A 68-residue minibinder against a BPL/LPL catalytic domain-containing protein

The target is a BPL/LPL catalytic domain-containing protein, or possibly one domain of it. Proteins of this family typically attach biotin or lipoate to other proteins.

Target sequence: MFSKIKIIHIDKTRSTQDTVIDYLQNDYFPSLLLVAKIQTGGRGRKDDDWHSPLGGFWATLGISTSIFLENSQLALFHYFTALLITRVIKEEYNLTVQIKWPNDILFSNKKLGGILIDYITGSQKNYLLIGMGVNLNNSSSEMPENLKSITVSIKDILGKSIPLEDFARKICFYTDQYFAPIVESNLEKIMRLIQEYNQYSRIYRRKVLLDDSKKYLCKGINRKGLMQFEGSEKNLNLTIDDLTRVKKIISD

The binder is a small protein of 68 residues, built largely from strands joined by loops.

Starting binder sequence: MVRVEKTLERVERNGRVYYRISNLRVTDPDGRVHRLAFPVYLMPGGAVEVGRVRLRVFSERRVEVEVD

Predicted starting complex, target first:
Amino acid sequence: MFSKIKIIHIDKTRSTQDTVIDYLQNDYFPSLLLVAKIQTGGRGRKDDDWHSPLGGFWATLGISTSIFLENSQLALFHYFTALLITRVIKEEYNLTVQIKWPNDILFSNKKLGGILIDYITGSQKNYLLIGMGVNLNNSSSEMPENLKSITVSIKDILGKSIPLEDFARKICFYTDQYFAPIVESNLEKIMRLIQEYNQYSRIYRRKVLLDDSKKYLCKGINRKGLMQFEGSEKNLNLTIDDLTRVKKIISD
Amino acid sequence: MVRVEKTLERVERNGRVYYRISNLRVTDPDGRVHRLAFPVYLMPGGAVEVGRVRLRVFSERRVEVEVD
């Protein structure tokens, strides 16, 4: 499923998240990475705009399959995609980033990248669409005014332009390591990847305030893809959709 | 005795019609609740499974419910 992923480069599209379906429905590529130089209608969570100018990595890993993916598997794909991106950034640029649960990659509290997963079921096939946006050569100074102070690119951090071609190949190189355990239900590998994810998670082992105005200790994600919160009166396990219930990380 | 709650929305993207299911909850006769963790998009004729229930959606007004 995740070996020998075809990489397809295009100059411009509205969103790789939508365009990748055209390639998957032709049945030539059960899995592929569609990479665009520019997106004119890039999407974030809840249809927020994702500015996608020349220089960044704007891609969707599209996977067609006849199997039905369960809630826990879909959640783990989300977390392990963040970890996959983190791995590539560390190996290529020797940079350590943080993961803001559930889908933001940060450097020094500025957004370096984001993830959007769509799961689409059809009459004969299902499609897992793993959208990835990473700011590479698109400097924050060139972003719209409302984004300049809250985003960062690899070029901003290193002070130089970087070659773009290797990023897509490296993503594909590590895909099997991070995703195969999910579909194989390999608990040992899943738990090792969870431990690795928690090390990069900004919220891990931090006290947080939830929407019930009570304090909880974040225990990290579990094998079912739930974020665990331990409180004095009760414990809560939250899904990716429960993000708005986390109000703030409590400073010590 | 199985209760199904959902939000179903017709969405068009790139010339394609999808049915987006969110807030999907299936309550068993014994009161146990099964929940879909995040939204799923269905092409016409696509299905989603939660608990012992399969929902197949052809349109906003044609949803087939199967209990295992």

The site on the target mixes acidic, greasy and polar surface. One helix offers D18, I21, D22 and Q25, and another offers N71 and L74. Strands supply D118, Y119, I120, T121 and Y127, while loops supply R43, F68, G122 and D242. In the starting model, the binder's R13 and R16 faced the acidic residues, with salt bridges to D47 and D118 from R13 and to D22 from R16. The binder's F38 lay against the target's L74, its Y41 paired backbone to backbone with Y119 and T121, and its M43 covered I120, G122 and Y127. Structures and binding changes alike are a computational model's predictions; none of them was measured.

Each round tested one or more replacements on the working design, meaning the best version so far. The first working design was the starting binder.

When A37→E, in a binder loop, was introduced into the working design, predicted binding improved. The alanine had touched the target's N71 and held it with a backbone hydrogen bond. Glutamate kept both contacts and added one to T239, while the neighboring F38 also came to rest on N71. A likely reason is that the longer side chain covered more of the target than alanine's single methyl group could. E37 was carried forward.

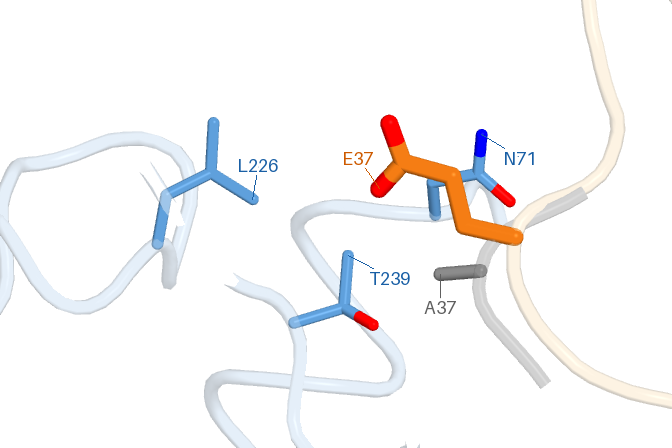
Close-up of A37→E, with the old side chain gray, the new one orange and the target's N71, L226 and T239 blue. Only one of the repeated predictions is pictured each time, with dashes for its possible hydrogen bonds; a bond that most other predictions lack is treated as absent in the text.

Consider R35→A and M43→L, both in loops, with E49→I on a strand. Relative to the working design, the predicted affinity was lowered. A35 kept the backbone hydrogen bond to the target's N71, which does not depend on the side chain. L43 still covered I120 and G122 and kept its backbone pairing with T121, but lost Y127. I49 stayed against F68, as the glutamate had. The lost contact with Y127 may have contributed, but three replacements came together and none can be blamed alone. The working design stood.

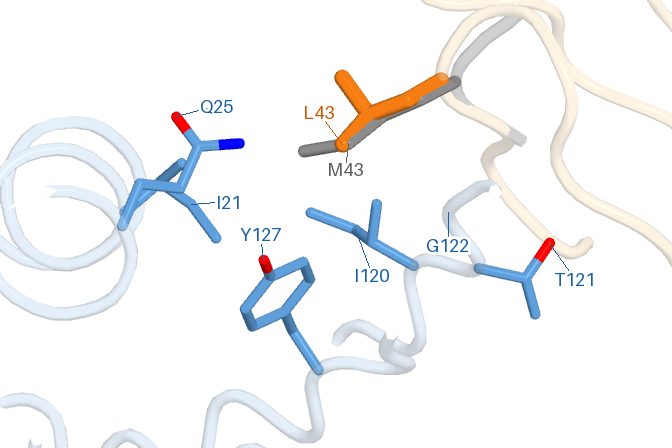
Close-up of M43→L, with the target's I21, Q25, I120, T121, G122 and Y127.

In the event of E49→R, on the strand near the target's F68, affinity was predicted to fall sharply. The glutamate had rested against F68, and the arginine scarcely reached it. Farther off, the binder's F38 lost its contacts with N71, A75 and I240. Reversing the charge gave the new side chain no acidic partner in this model, which may be part of the reason. The working design kept E49.

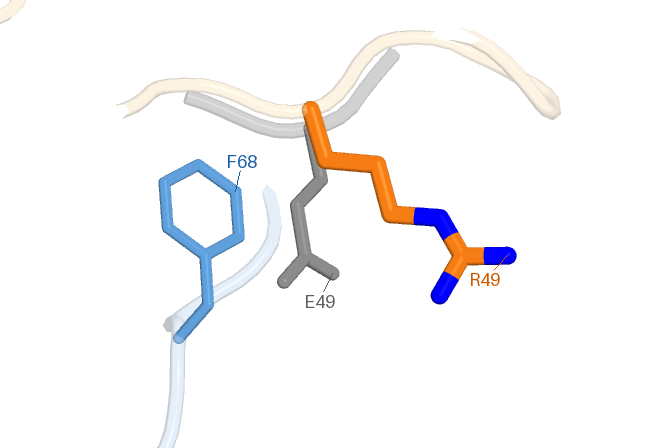
Close-up of E49→R, with the target's F68.

The next round was M43→E, in the loop over the target's I120. Against the target, the model made this a regression from the working design. Methionine had covered I120, G122 and Y127. Glutamate kept only G122, along with the backbone pairing to T121. The probable cause is that a charged side chain is a poor substitute for a greasy one beside isoleucine and tyrosine. M43 stayed.

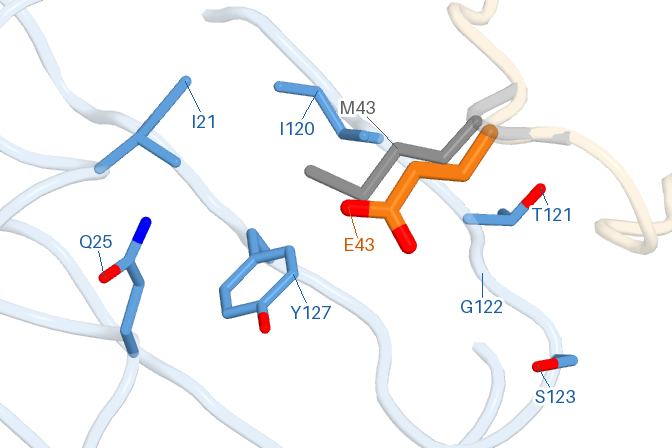
Close-up of M43→E, with the target's I21, Q25, I120, T121, G122, S123 and Y127.

When A47→I was applied, on a strand beside the target's T121, contact with the target was expected to persist about unchanged, and so was binding. The one listed contact, a backbone hydrogen bond to T121, was present before and after. The bulkier side chain gained no new contact, which fits the flat result. The working design was not altered.

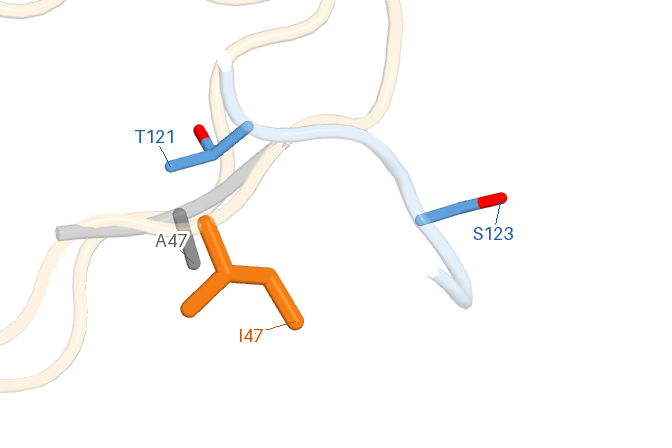
Close-up of A47→I, with the target's T121 and S123.

Against the working design, F38→E was predicted to leave a far poorer binder. In its loop, the phenylalanine had lain against the target's N71, L74, A75 and I240. With glutamate there, the model set the binder differently on the target, and E38 made no lasting contact. Most of that surface is nonpolar, so a charged side chain probably had little to gain from it. F38 was retained.

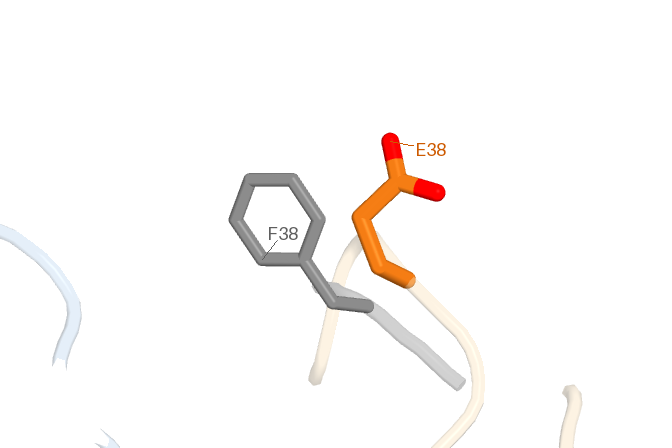
Close-up of F38→E, with the old binder laid onto the new placement and no target residue close enough to be drawn.

Three loop replacements, R35→Y, E37→Q and F38→Y, were introduced together into the working design, and predicted binding held about steady. Y35 and Q37 both kept their backbone hydrogen bonds to the target's N71, though Q37 lost T239. Y38 still covered N71, A75 and I240 but gave up L74. Tyrosine keeps an aromatic ring, which may be why so much of the contact survived. Since the three came together, a gain from one could hide a loss from another. None was adopted.

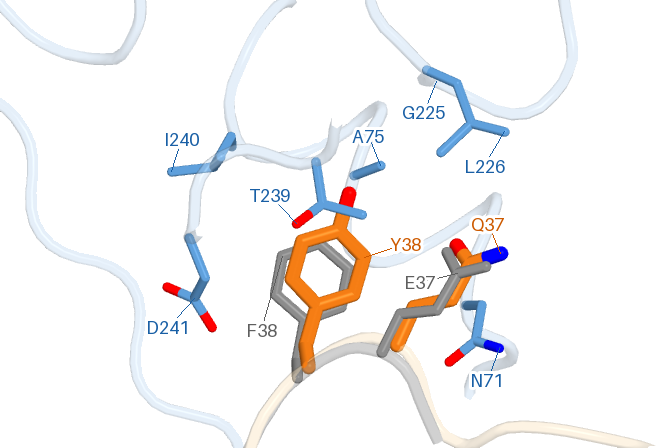
Close-up of E37→Q and F38→Y, with the target's N71, A75, G225, L226, T239, I240 and D241.

Consider L42→H, on the strand next to the target's T121. Relative to the working design, predicted affinity was neither clearly raised nor lowered. The leucine had made only slight contact with T121, and the histidine rested on it more fully. That modest gain seems to have been worth little by itself, perhaps because threonine offers a small surface. L42 remained.

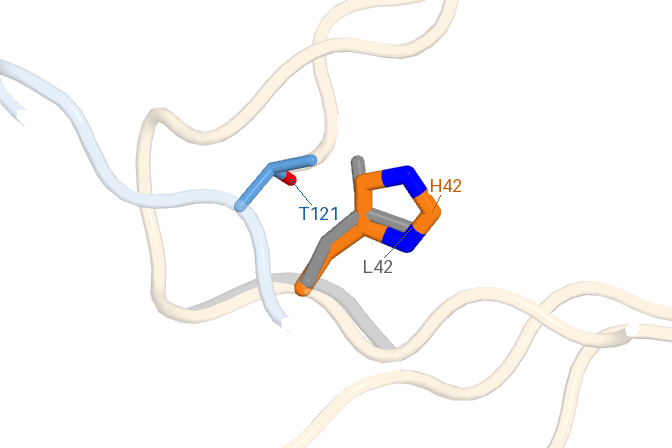
Close-up of L42→H, with the target's T121.

In the event of V48→I, on the strand facing the target's F68, affinity was predicted to decrease. Valine had touched F68, and so did isoleucine, which is larger by one carbon. The listed contacts were the same before and after, so they do not explain the decline. V48 was kept.

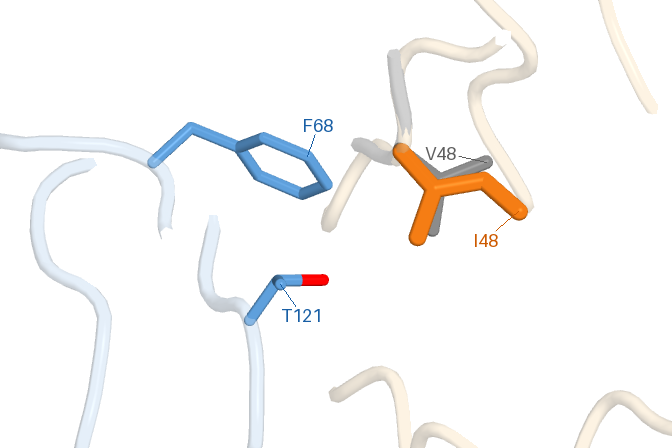
Close-up of V48→I, with the target's F68 and T121.

The following round put arginine where the loop's phenylalanine had been, F38→R. The model scored it as a large regression from the working design. R38 gained a salt bridge with the target's D241 and kept N71, but lost L74, A75 and I240. The binder's R35 and E37 also lost their backbone hydrogen bonds to N71. It appears that one new charge pair could not repay the loss of so much nonpolar contact. The working design still carried F38.

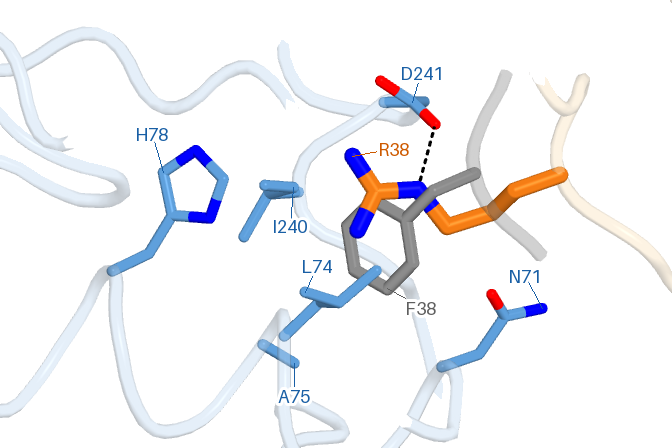
Close-up of F38→R, with the target's N71, L74, A75, H78, I240 and D241.

When V50→M was applied, on the same strand as V48 and E49, binding to the target was expected to strengthen. Neither the valine nor the methionine made a lasting contact with the target, so the contacts leave the improvement unexplained. M50 joined E37 in the working design.

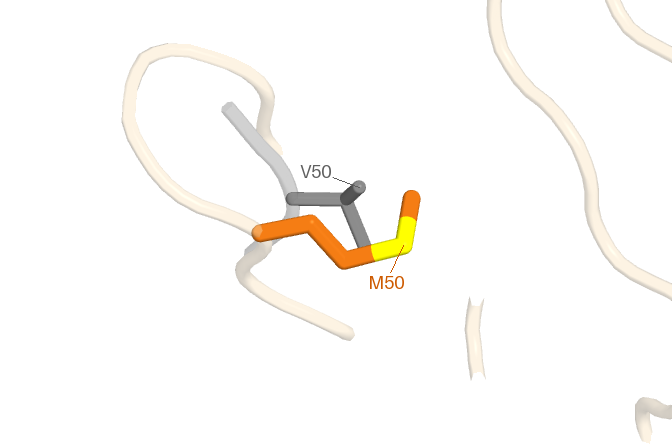
Close-up of V50→M, with no target residue close enough to be drawn.

Against this updated working design, L42→A, G46→H and E49→T, all on strands, were together predicted to leave a far poorer binder. A42 touched the target's T121 as lightly as leucine had. H46 settled onto G122 and S123, where glycine had made only slight contact, and T49 stayed on F68. Elsewhere the binder's R13 gained a salt bridge with D18, while N14 lost its contact with D18 and V48 lost F68. Those losses may matter, but nothing here shows which replacement caused the drop. All three were set aside.

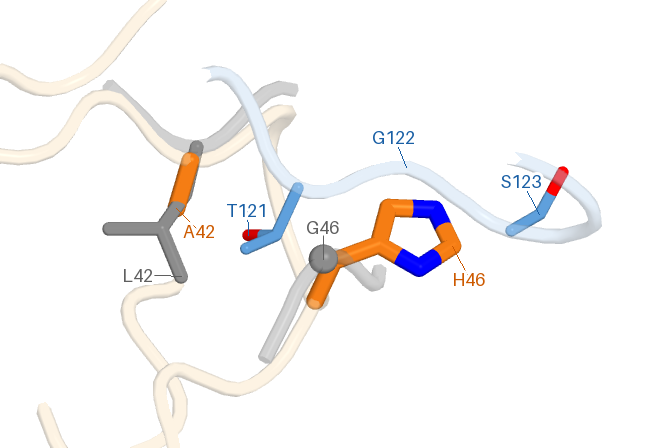
Close-up of L42→A and G46→H, with the target's T121, G122 and S123.

R13→Q and R16→H, on neighboring strands, were introduced into the working design with L36→A, in a loop. Predicted binding declined steeply. Before the change, R13 had touched the target's D18 and R43 and formed a salt bridge with D47. R16 had rested on I21, paired with D22 and hydrogen bonded to Q25, while L36 had only grazed N71. Afterward the model could not place the binder reliably, so no new contacts can be read. Weakening the positive charge opposite several acidic residues is a plausible cause, though the round does not separate the three. Both arginines and the leucine stayed.

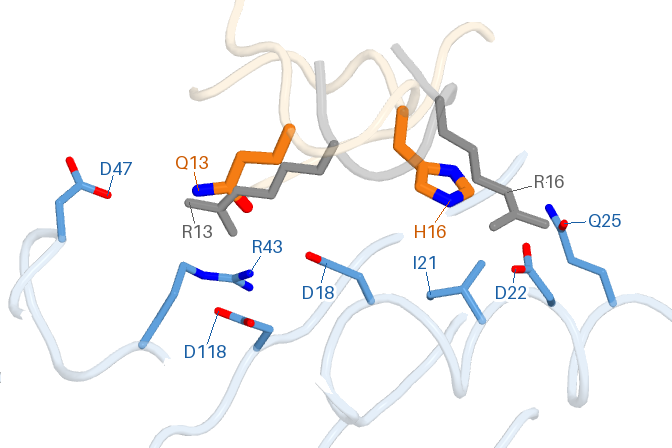
Close-up of R13→Q and R16→H, with the target's D18, I21, D22, Q25, R43, D47 and D118.

Consider R16→K, a single replacement at one of those strand positions. Relative to the working design, predicted affinity was about the same. K16 kept its contact with the target's I21 and its salt bridge with D22, but lost the hydrogen bond to Q25. Nearby, the binder's R13 gained a salt bridge with D18 and let go of R43. The likeliest reason for the level result is that lysine preserves the positive charge facing D22. R16 was left in place.

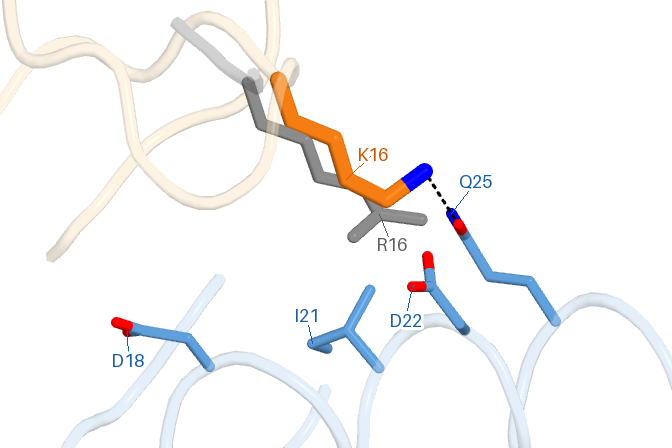
Close-up of R16→K, with the target's D18, I21, D22 and Q25.

In the event of N14→D, in the loop between those two strands, affinity was predicted to stay roughly where it was. Asparagine had rested against the target's D18, and aspartate did too, now with its negative charge close to another. Like charges usually repel, but the retained contact may have offset any cost. N14 was kept.

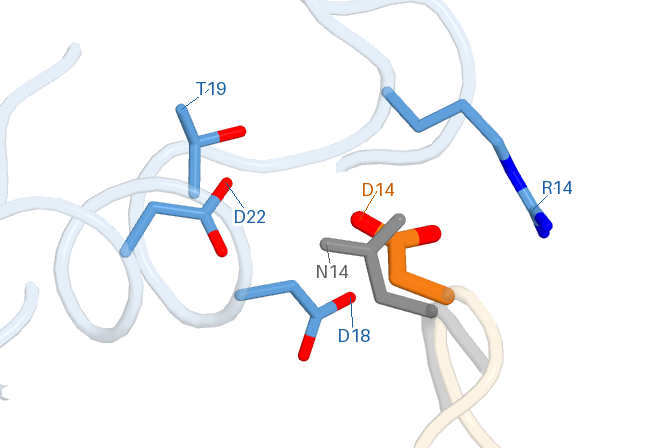
Close-up of N14→D, with the target's R14, D18, T19 and D22.

The next entry was F38→I, which exchanged the loop's aromatic side chain for a smaller greasy one. The model counted it a large regression from the working design. Phenylalanine had covered the target's N71, L74, A75, H78 and I240, whereas isoleucine only brushed N71 and D241. The binder's R13 also lost its contact with D18. Being nonpolar was evidently not enough in the model, and the smaller side chain probably could not fill the same space. F38 held its place.

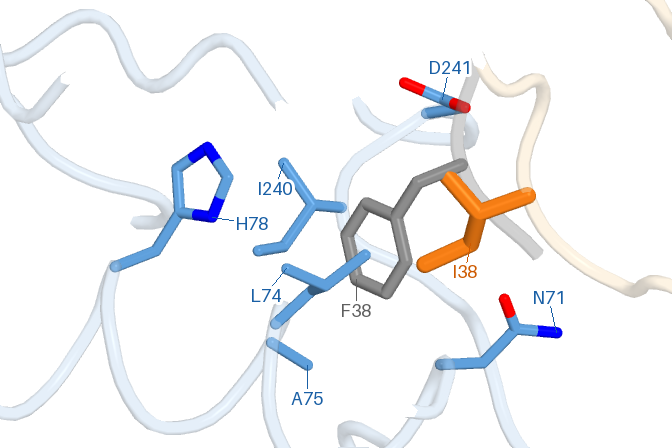
Close-up of F38→I, with the target's N71, L74, A75, H78, I240 and D241.

When L36→I, F38→H and P44→D were applied together, all in loops, contact with the target was expected to weaken, and predicted binding fell. I36 lost even the light touch on N71 that leucine had made. H38 kept N71 and reached T239, but gave up L74, A75, H78 and I240. D44 came just within reach of S123, and the binder's R56 gained a hydrogen bond to the backbone of S123. Against that, R13 lost its salt bridge with D47, and residues 35 and 37 lost their backbone hydrogen bonds to N71. Histidine is more polar than phenylalanine, which may have counted against it, but the shared round leaves this open. The working design was unchanged.

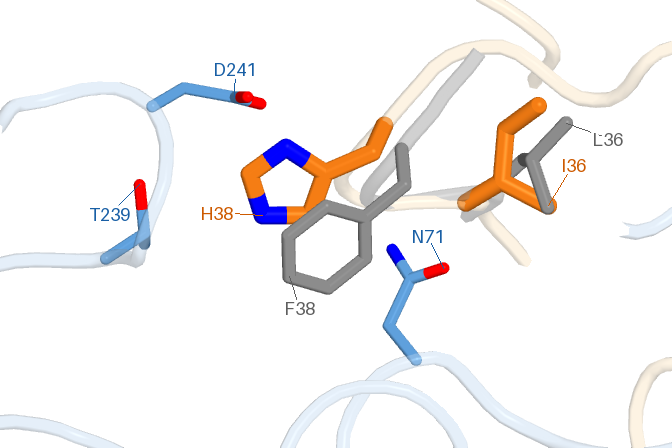
Close-up of L36→I and F38→H, with the old binder laid onto the new placement and the target's N71, T239 and D241.

Against the working design, E37→P, in the loop, with L42→F and E49→R, on strands, was predicted to leave a better binder. P37 gave up T239 and the backbone hydrogen bond to the target's N71, but covered N71, L74, A75 and I240 and paired backbone to backbone with D241. F42 rested on T121. R49 formed a salt bridge with E70 and backbone pairings with L69 and N71. The binder's R13 exchanged its salt bridge with D47 for one with D18 and added a hydrogen bond to the backbone of Q17. The new opposite-charge pair at E70 probably helped, but the gain belongs to the three replacements jointly. All three were carried forward.

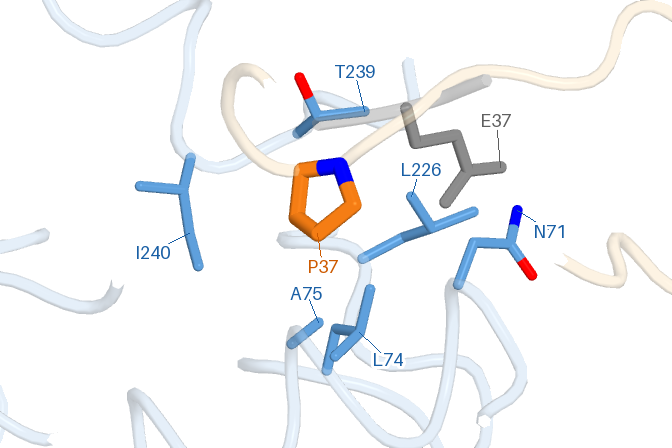
Close-up of E37→P, with the target's N71, L74, A75, L226, T239 and I240.

That version was the overall best. It differs from the starting binder by A37→P, L42→F, E49→R and V50→M, and was predicted to bind far better than the start.

Final binder sequence: MVRVEKTLERVERNGRVYYRISNLRVTDPDGRVHRLPFPVYFMPGGAVRMGRVRLRVFSERRVEVEVD

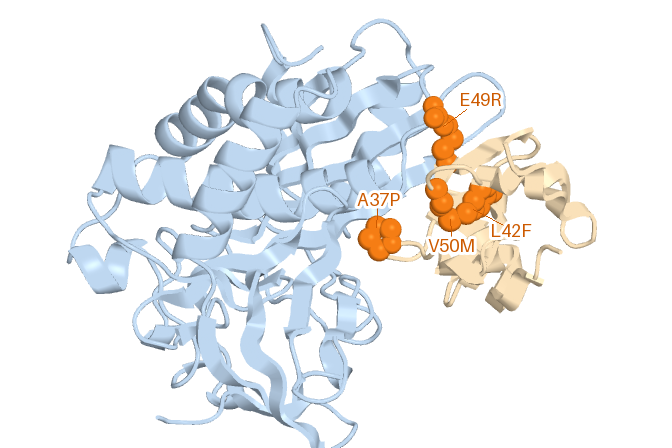
The whole final complex, with the target pale blue, the binder pale orange and the side chains that differ from the start shown as orange spheres.

Taken together, the predictions favor a binder that meets this target with a large aromatic side chain in one loop, positive charge at one edge and well-paired backbone between.

Position 38 carries the clearest lesson. It favors phenylalanine against the target's L74 and I240. Glutamate, arginine and isoleucine each cost a great deal when tried alone, so neither charge nor mere greasiness suffices. Tyrosine looked tolerable, but only in a shared round, and histidine appeared in a losing one. Position 43 favors methionine over I120 and Y127; glutamate was worse alone, while leucine's part in a poorer trio is unresolved.

Positions 13 and 16 face the acidic residues D18, D22 and D118, and a positive side chain appears to suit them. Lysine served about as well as arginine at 16. Removing arginine from both looks risky, although that test also changed L36.

Position 37 favored something larger than alanine. Glutamate helped by itself, and proline was part of a better trio. Position 49 depends on its surroundings: arginine was harmful alone, yet belonged to that same trio once it paired with E70. It is best judged together with its neighbors. Phenylalanine at 42 shares the same uncertainty, and histidine there made little difference.

Position 48 favored valine over isoleucine, and position 50 favored methionine over valine, in both cases for reasons the contacts did not reveal. Positions 14 and 47 were tolerant of the single replacements tried. What the predictions most advise against is placing charge at 38 or 43, shrinking the side chain at 38, or giving up the backbone hydrogen bonds to N71 and T121 without new contacts to replace them.